Researcher: The minibinder covers an exposed strand edge, and the strands and loops around it, on a DUF3168 domain-containing protein from Pseudomonadota.

Target: MATLQDSGRIALAKAIAAQPLYMAYGRGLPAWDATPEPEPTTATTLVDEIGRRLVTAVQYVVPHAGGEIELPDGSRYTASAQPSKWLHARWTFDYADAAGETVREIGVFIGGAMQAGLPAGQRYFDAAQVAQPGDFYTMERVVAFVRSASTRQVQEFVLPF

Starting binder: NSLSPDEPFIDENGNLRLHYRVTWEFRDPKTGKIILEIIMPGQSEQKKGKYSAIFIKDGKITRVKAEIVFKDGKSKIIVYDLDDKIIDVLPLN

The predicted pose of the binder on its target:
Amino acid sequence: MATLQDSGRIALAKAIAAQPLYMAYGRGLPAWDATPEPEPTTATTLVDEIGRRLVTAVQYVVPHAGGEIELPDGSRYTASAQPSKWLHARWTFDYADAAGETVREIGVFIGGAMQAGLPAGQRYFDAAQVAQPGDFYTMERVVAFVRSASTRQVQEFVLPF
Amino acid sequence: NSLSPDEPFIDENGNLRLHYRVTWEFRDPKTGKIILEIIMPGQSEQKKGKYSAIFIKDGKITRVKAEIVFKDGKSKIIVYDLDDKIIDVLPLN
């Protein structure tokens, strides 16, 4: 069996960090509120995409007992100035993003591109504004929640490589 | 000893999963000030239940619990004190 080397895993993290990362919210199907369906492994899209948010921040991190980034299991990380095997990615859905929509799916896309002619600095895009969808990396089907104009949501992953 | 949630794991259906964190910041629609911050695990851990939260009222920061409820196409946040008594209900319109 071949053993993954740290330098190769760092190269993978660098390759992902060099691309735009989008998090998408989707409506799913209202029927899932009564009869949930499990996540697929072969999908390339969300069932009914509302829109997507360009990553707010990406940084290399390393495990650290006193680190400033804590995940729900209690593991902790700190920022690294050097490339590492871990990327901390943050998507901030601001008050207006998907406001009034009911969300049942969340997905992450690697790469992709938005339609030309959009305002400079726009970071949240309606599904119709997506020109190239990128590669569907991960997804979840969630208990439905309403996006409120009073709520900002910060989604954070530590992606291991 | 906790699992390492930054590592992929195999769920009960055989799918590779990643843990993640979501933070909800709720602002009072009347004042525009943030009055509640909820830190939750990702979807695979978002079960019926209460999550640790910070309630900000009249300049005071209080440790509380929060529950997000979806029913009849609407969401609300139920705020509990640490003794599980309801102290506020915040509609998400």

Modeller: The structures and every effect on binding come from computer predictions, not measurements. Each trial mutates the working design, the best binder so far, and only improvements carry forward.

Researcher: First come S2A and L92G, both in loops. S2 has no stable contact, while L92 rests against target S148.

Modeller: The pair is predicted to be harmless, with no gain. A2 stays free and G92 only grazes S148, suggesting the leucine's packing matters little.

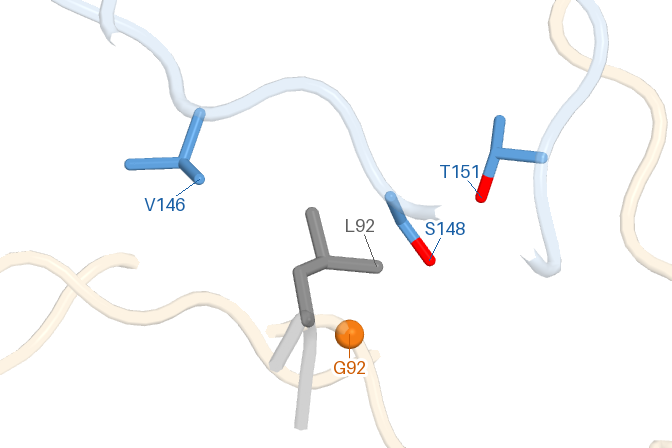
L92G near target V146, S148 and T151, with the old side chain gray, the new orange and target residues blue. Dashes in these pictures mark polar contacts in a single prediction; the description keeps to bonds found in a majority of the models.

Researcher: What about P5L with W24F? P5 has no regular partner, and W24 lies against target F145 and Q153.

Modeller: Computed binding goes down. L5 reaches target S75 and Y77, while F24 keeps Q153 but trades F145 for T151. Either mutation could be responsible.

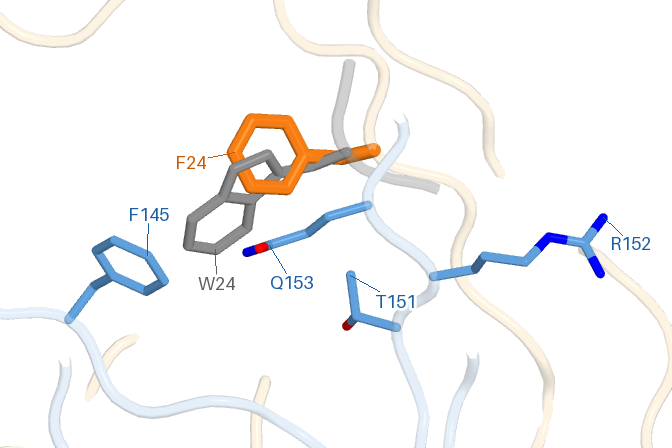
W24F beside target F145, T151 and Q153.

Researcher: And Y20L with R21I? Y20 hydrogen-bonds to target E140 and touches F157. R21 salt-bridges target E156, touches P72 and bonds to the E70 backbone.

Modeller: This is expected to be a weaker binder. L20 meets target Q155 and F157; I21 meets L71 and retains backbone pairing with E156. Neither hydrocarbon side chain can bond to a glutamate, a likely cost.

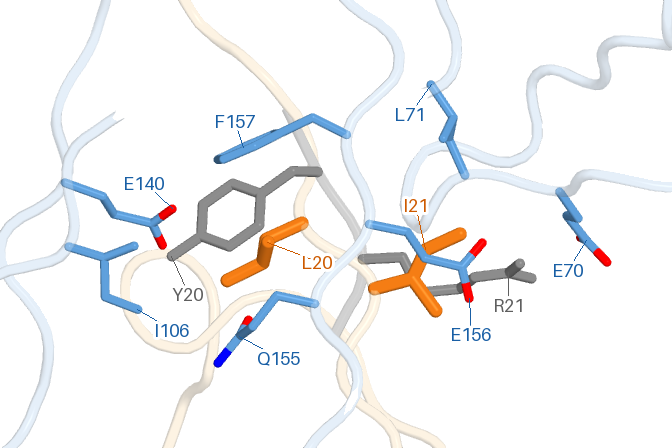
Y20L and R21I among target E70, E140, E156 and F157.

Researcher: F70V shrinks a strand residue nestled against target T102, A144 and V146. What happens?

Modeller: It is predicted to destabilize the complex. V70 makes no lasting contact, probably because valine cannot reach as far as the ring.

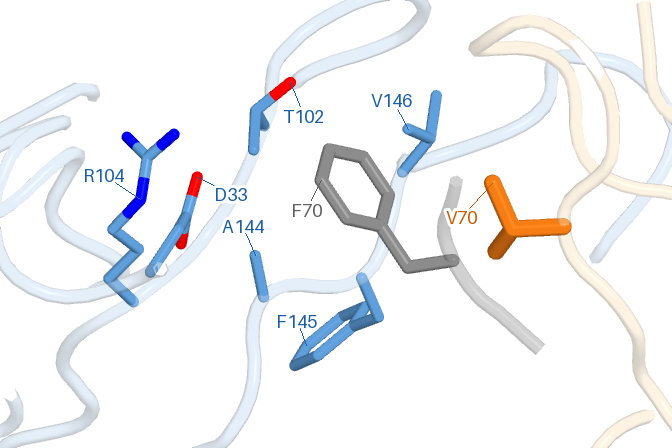
F70V facing target T102, A144 and V146.

Researcher: Next are V22H and G73Q. V22 sits against target Q155, and loop residue G73 skims target T102 and V146.

Modeller: Computed binding falls sharply. The binder cannot be placed reliably, so contacts offer no explanation. Histidine might crowd the paired strands, or the loop might need glycine's flexibility.

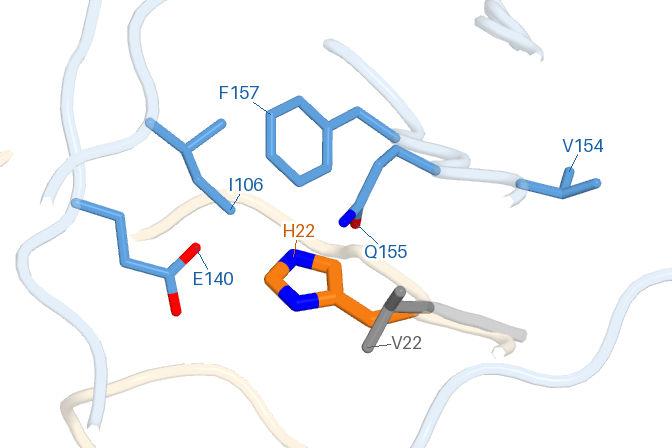
V22H near target V154, Q155 and F157.

Researcher: What of L3R, in a loop position with no consistent target contact?

Modeller: Computed binding holds level. The arginine finds no partner either, so the starting sequence remains the working design.

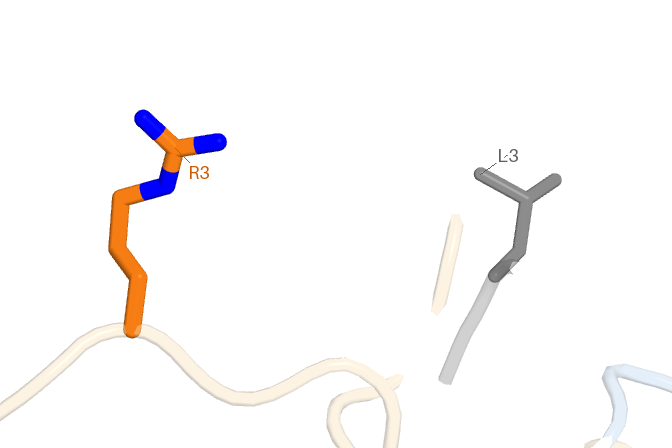
L3R, with the old binder overlaid on the new pose and no target residue close enough to draw.

Researcher: Now Y20R with I39T. Y20 contacts target E140 and F157, while strand residue I39 is off the interface.

Modeller: The pair is predicted to be helpful, and both enter the working design. R20 salt-bridges target E140, hydrogen-bonds to Q155 and still lies against F157. Arginine offers a charged tip on a stem that can pack. Since T39 has no steady contact, R20 is the likelier cause, though it is not isolated.

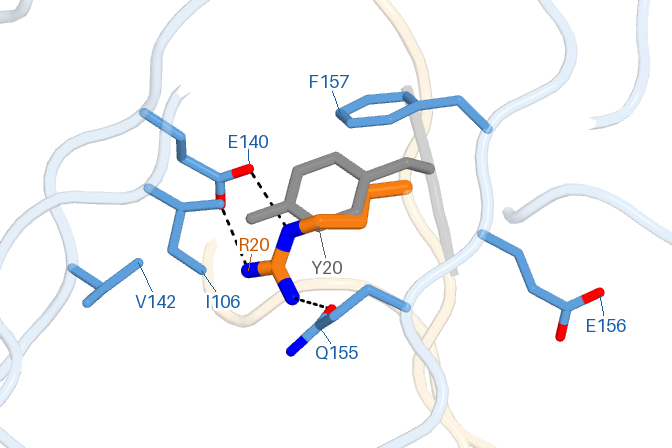
Y20R beside target E140, Q155 and F157.

Researcher: How about R21H and R27L? R21 engages target I69, E70 and E156. R27 touches target Y95 and S150 and bonds to the A149 backbone.

Modeller: They are predicted to be very harmful. Backbone pairing survives, H21 hydrogen-bonds to target E156, and L27 keeps the packing. But the salt bridge and the bonds to target E70 and A149 vanish, suggesting that arginine's reach and charge matter at one or both sites.

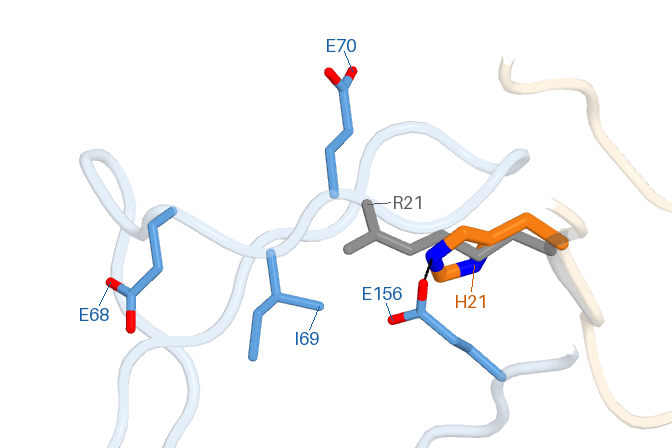
R21H near target I69, E70 and E156.

Researcher: Consider W24I with F70Y. W24 touches target F145 and Q153; F70 now only brushes target V143 and F145.

Modeller: Predicted binding is about the same. I24 rests on target T151, and Y70 has no stable partner. Tryptophan therefore seems dispensable here, and position 70 has little contact to lose in this pose.

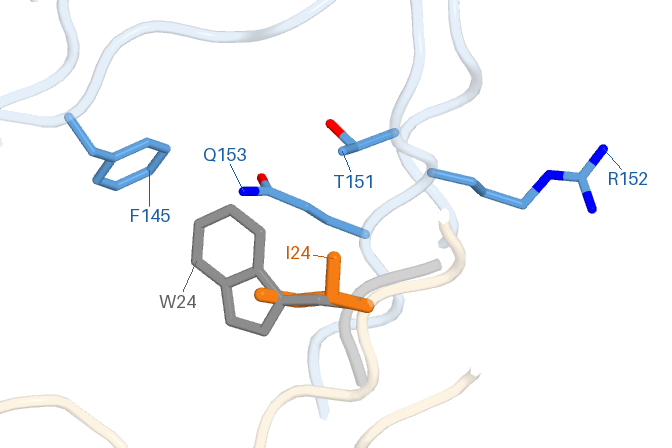
W24I beside target F145, T151 and Q153.

Researcher: And D6N with R20F? D6 touches target W86, while R20 engages target E140, Q155 and F157.

Modeller: A weaker binder is expected. N6 picks up target L71, Y77 and V158, but F20 keeps only F157. Losing arginine's polar bonds plausibly outweighs the gains, though D6N may contribute.

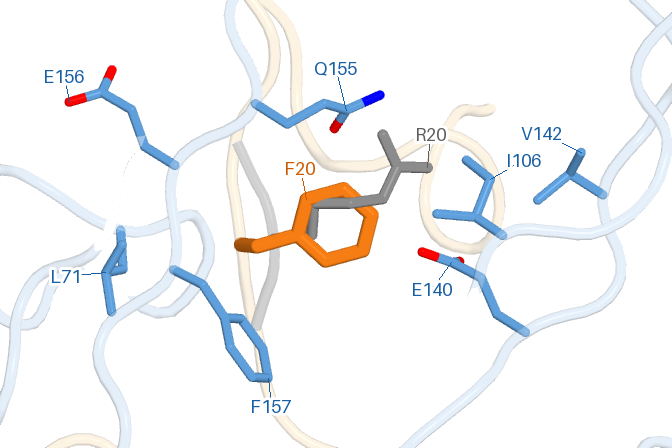
R20F near target E140, Q155 and F157.

Researcher: K50I replaces a loop lysine away from the interface. Does it matter?

Modeller: It is predicted to be harmless. I50 also stays clear of the target, and a salt bridge appearing between binder D6 and target K85 brings no evident benefit.

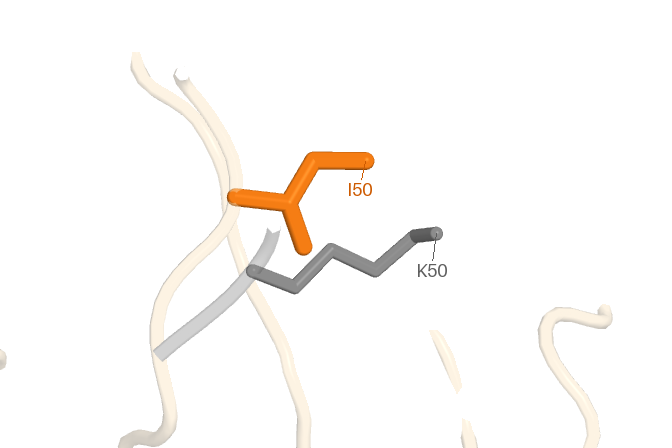
K50I, with no target residue near enough to show.

Researcher: What about S75W, where the binder's serine just grazes target A144?

Modeller: Computed binding hardly moves. W75 settles on no target residue, so the added bulk apparently goes unused.

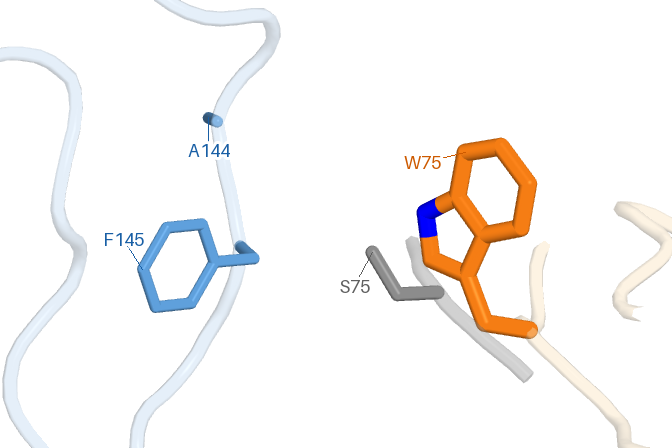
S75W near target A144 and F145.

Researcher: Then R21S with R27K? R21 holds target I69, E70 and E156, and R27 holds Y95, A149 and S150.

Modeller: Together they are predicted to destabilize the complex. S21 retains only backbone pairing with target E156. K27 preserves the charge, packing and pairing but loses the bond to target A149. Backbone bonds seem unable to make up for the missing side-chain interactions.

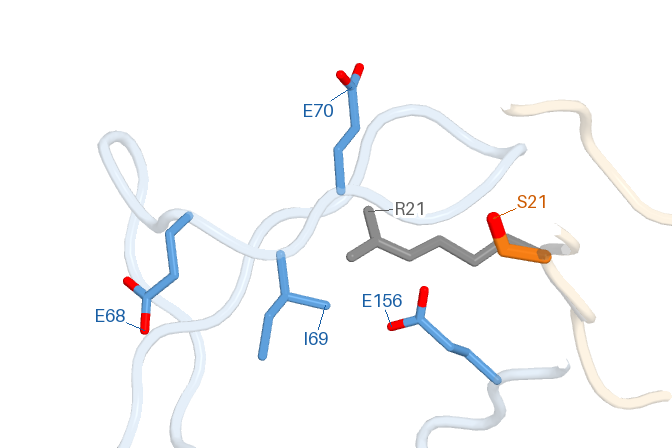
R21S facing target I69, E70 and E156.

Researcher: I68Q puts an amide on a strand where isoleucine makes no persistent target contact. What follows?

Modeller: Computed binding goes up greatly, and Q68 joins the working design. It packs against target V143. Binder Q43 now pairs backbone to backbone with V143, the S44 backbone bonds to target E140, and R20 reaches target I106. The longer, polar side chain may help the loop carrying Q43 and S44 seat better, so much of the benefit could be indirect.

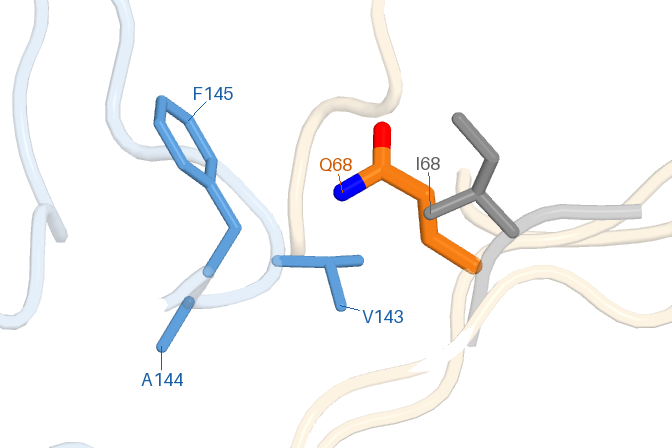
I68Q near target V143, A144 and F145, with the old binder overlaid on the new pose.

Researcher: How do S2K and L18N fare? S2 now bonds to the target D73 backbone, and L18 lies against target T138, F157 and P160.

Modeller: They are predicted to be harmless, without improving anything. K2 only skims target D73 and S75. N18 hydrogen-bonds to target T138 and touches F157 and L159, perhaps compensating for the leucine's packing.

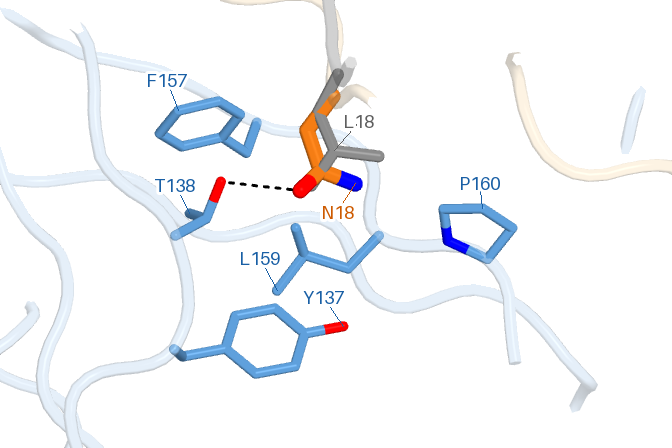
L18N among target T138, F157, L159 and P160.

Researcher: And R20E with L92I? R20 contacts target I106, E140, Q155 and F157; L92 lightly brushes target F145 through S148.

Modeller: Computed binding drops. E20 keeps target F157 but places a negative charge beside E140, while I92 remains marginal. Swapping attraction for repulsion is the likely cause.

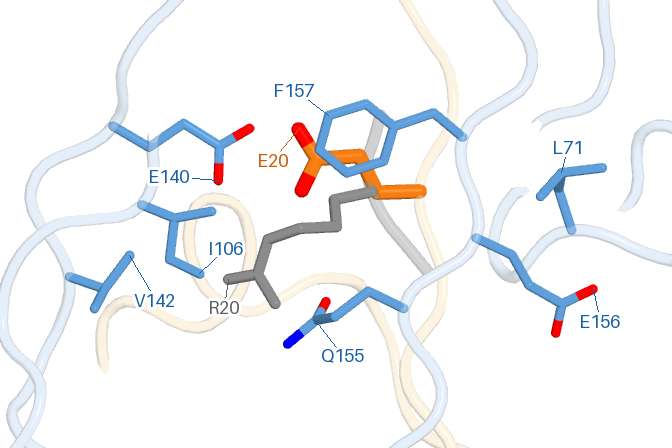
R20E beside target I106, E140, Q155 and F157.

Researcher: What about E7G, removing a loop glutamate with no regular target partner?

Modeller: The expected binding is essentially unchanged. G7 makes only glancing contact with target P160, suggesting a peripheral position.

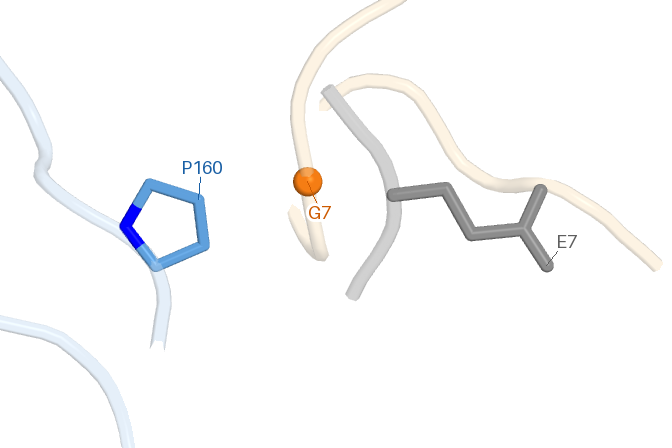
E7G near target P160.

Researcher: Which design comes out best overall?

Modeller: The one carrying Y20R, I39T and I68Q. It is expected to be a much stronger binder than the start, and its interface is predicted with confidence.

Final binder: NSLSPDEPFIDENGNLRLHRRVTWEFRDPKTGKIILEITMPGQSEQKKGKYSAIFIKDGKITRVKAEQVFKDGKSKIIVYDLDDKIIDVLPLN

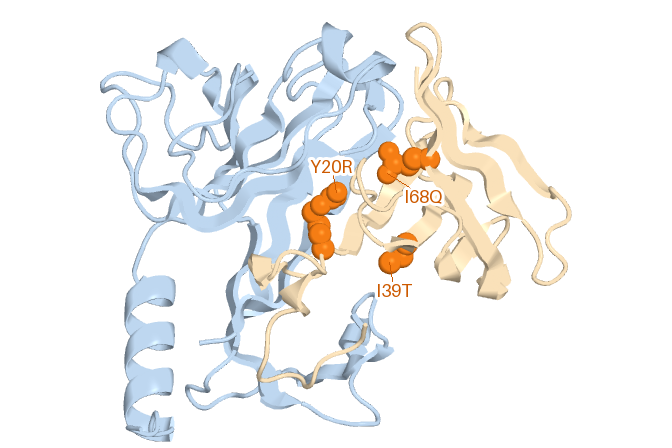
The final complex, with the target pale blue, the binder pale orange and side chains that differ from the start as orange spheres.

Researcher: So what does this target want from a binder?

Modeller: The predictions favor a binder strand, residues 21 to 27, paired with the target backbone at E156, V154, R152 and S150. Complementary charges accompany it: binder R20 meets target E140, R21 meets E156, and R27 adds a bond to the A149 backbone. These arginines are only ever mutated alongside another residue, so their individual roles are inferred. Salt bridges from binder R17 and E25 to target E39 and R152 remain untested.

Beside that strand, the predictions favor glutamine at binder position 68, against target V143, and an aromatic ring at 70, near target T102 and A144. Binder positions 2, 3, 7, 18, 50, 75 and 92 tolerate the substitutions seen in the neutral trials. The predictions argue against acidic or purely hydrophobic residues at 20, shorter replacements for R21 and R27, valine at 70, and combining V22H with G73Q.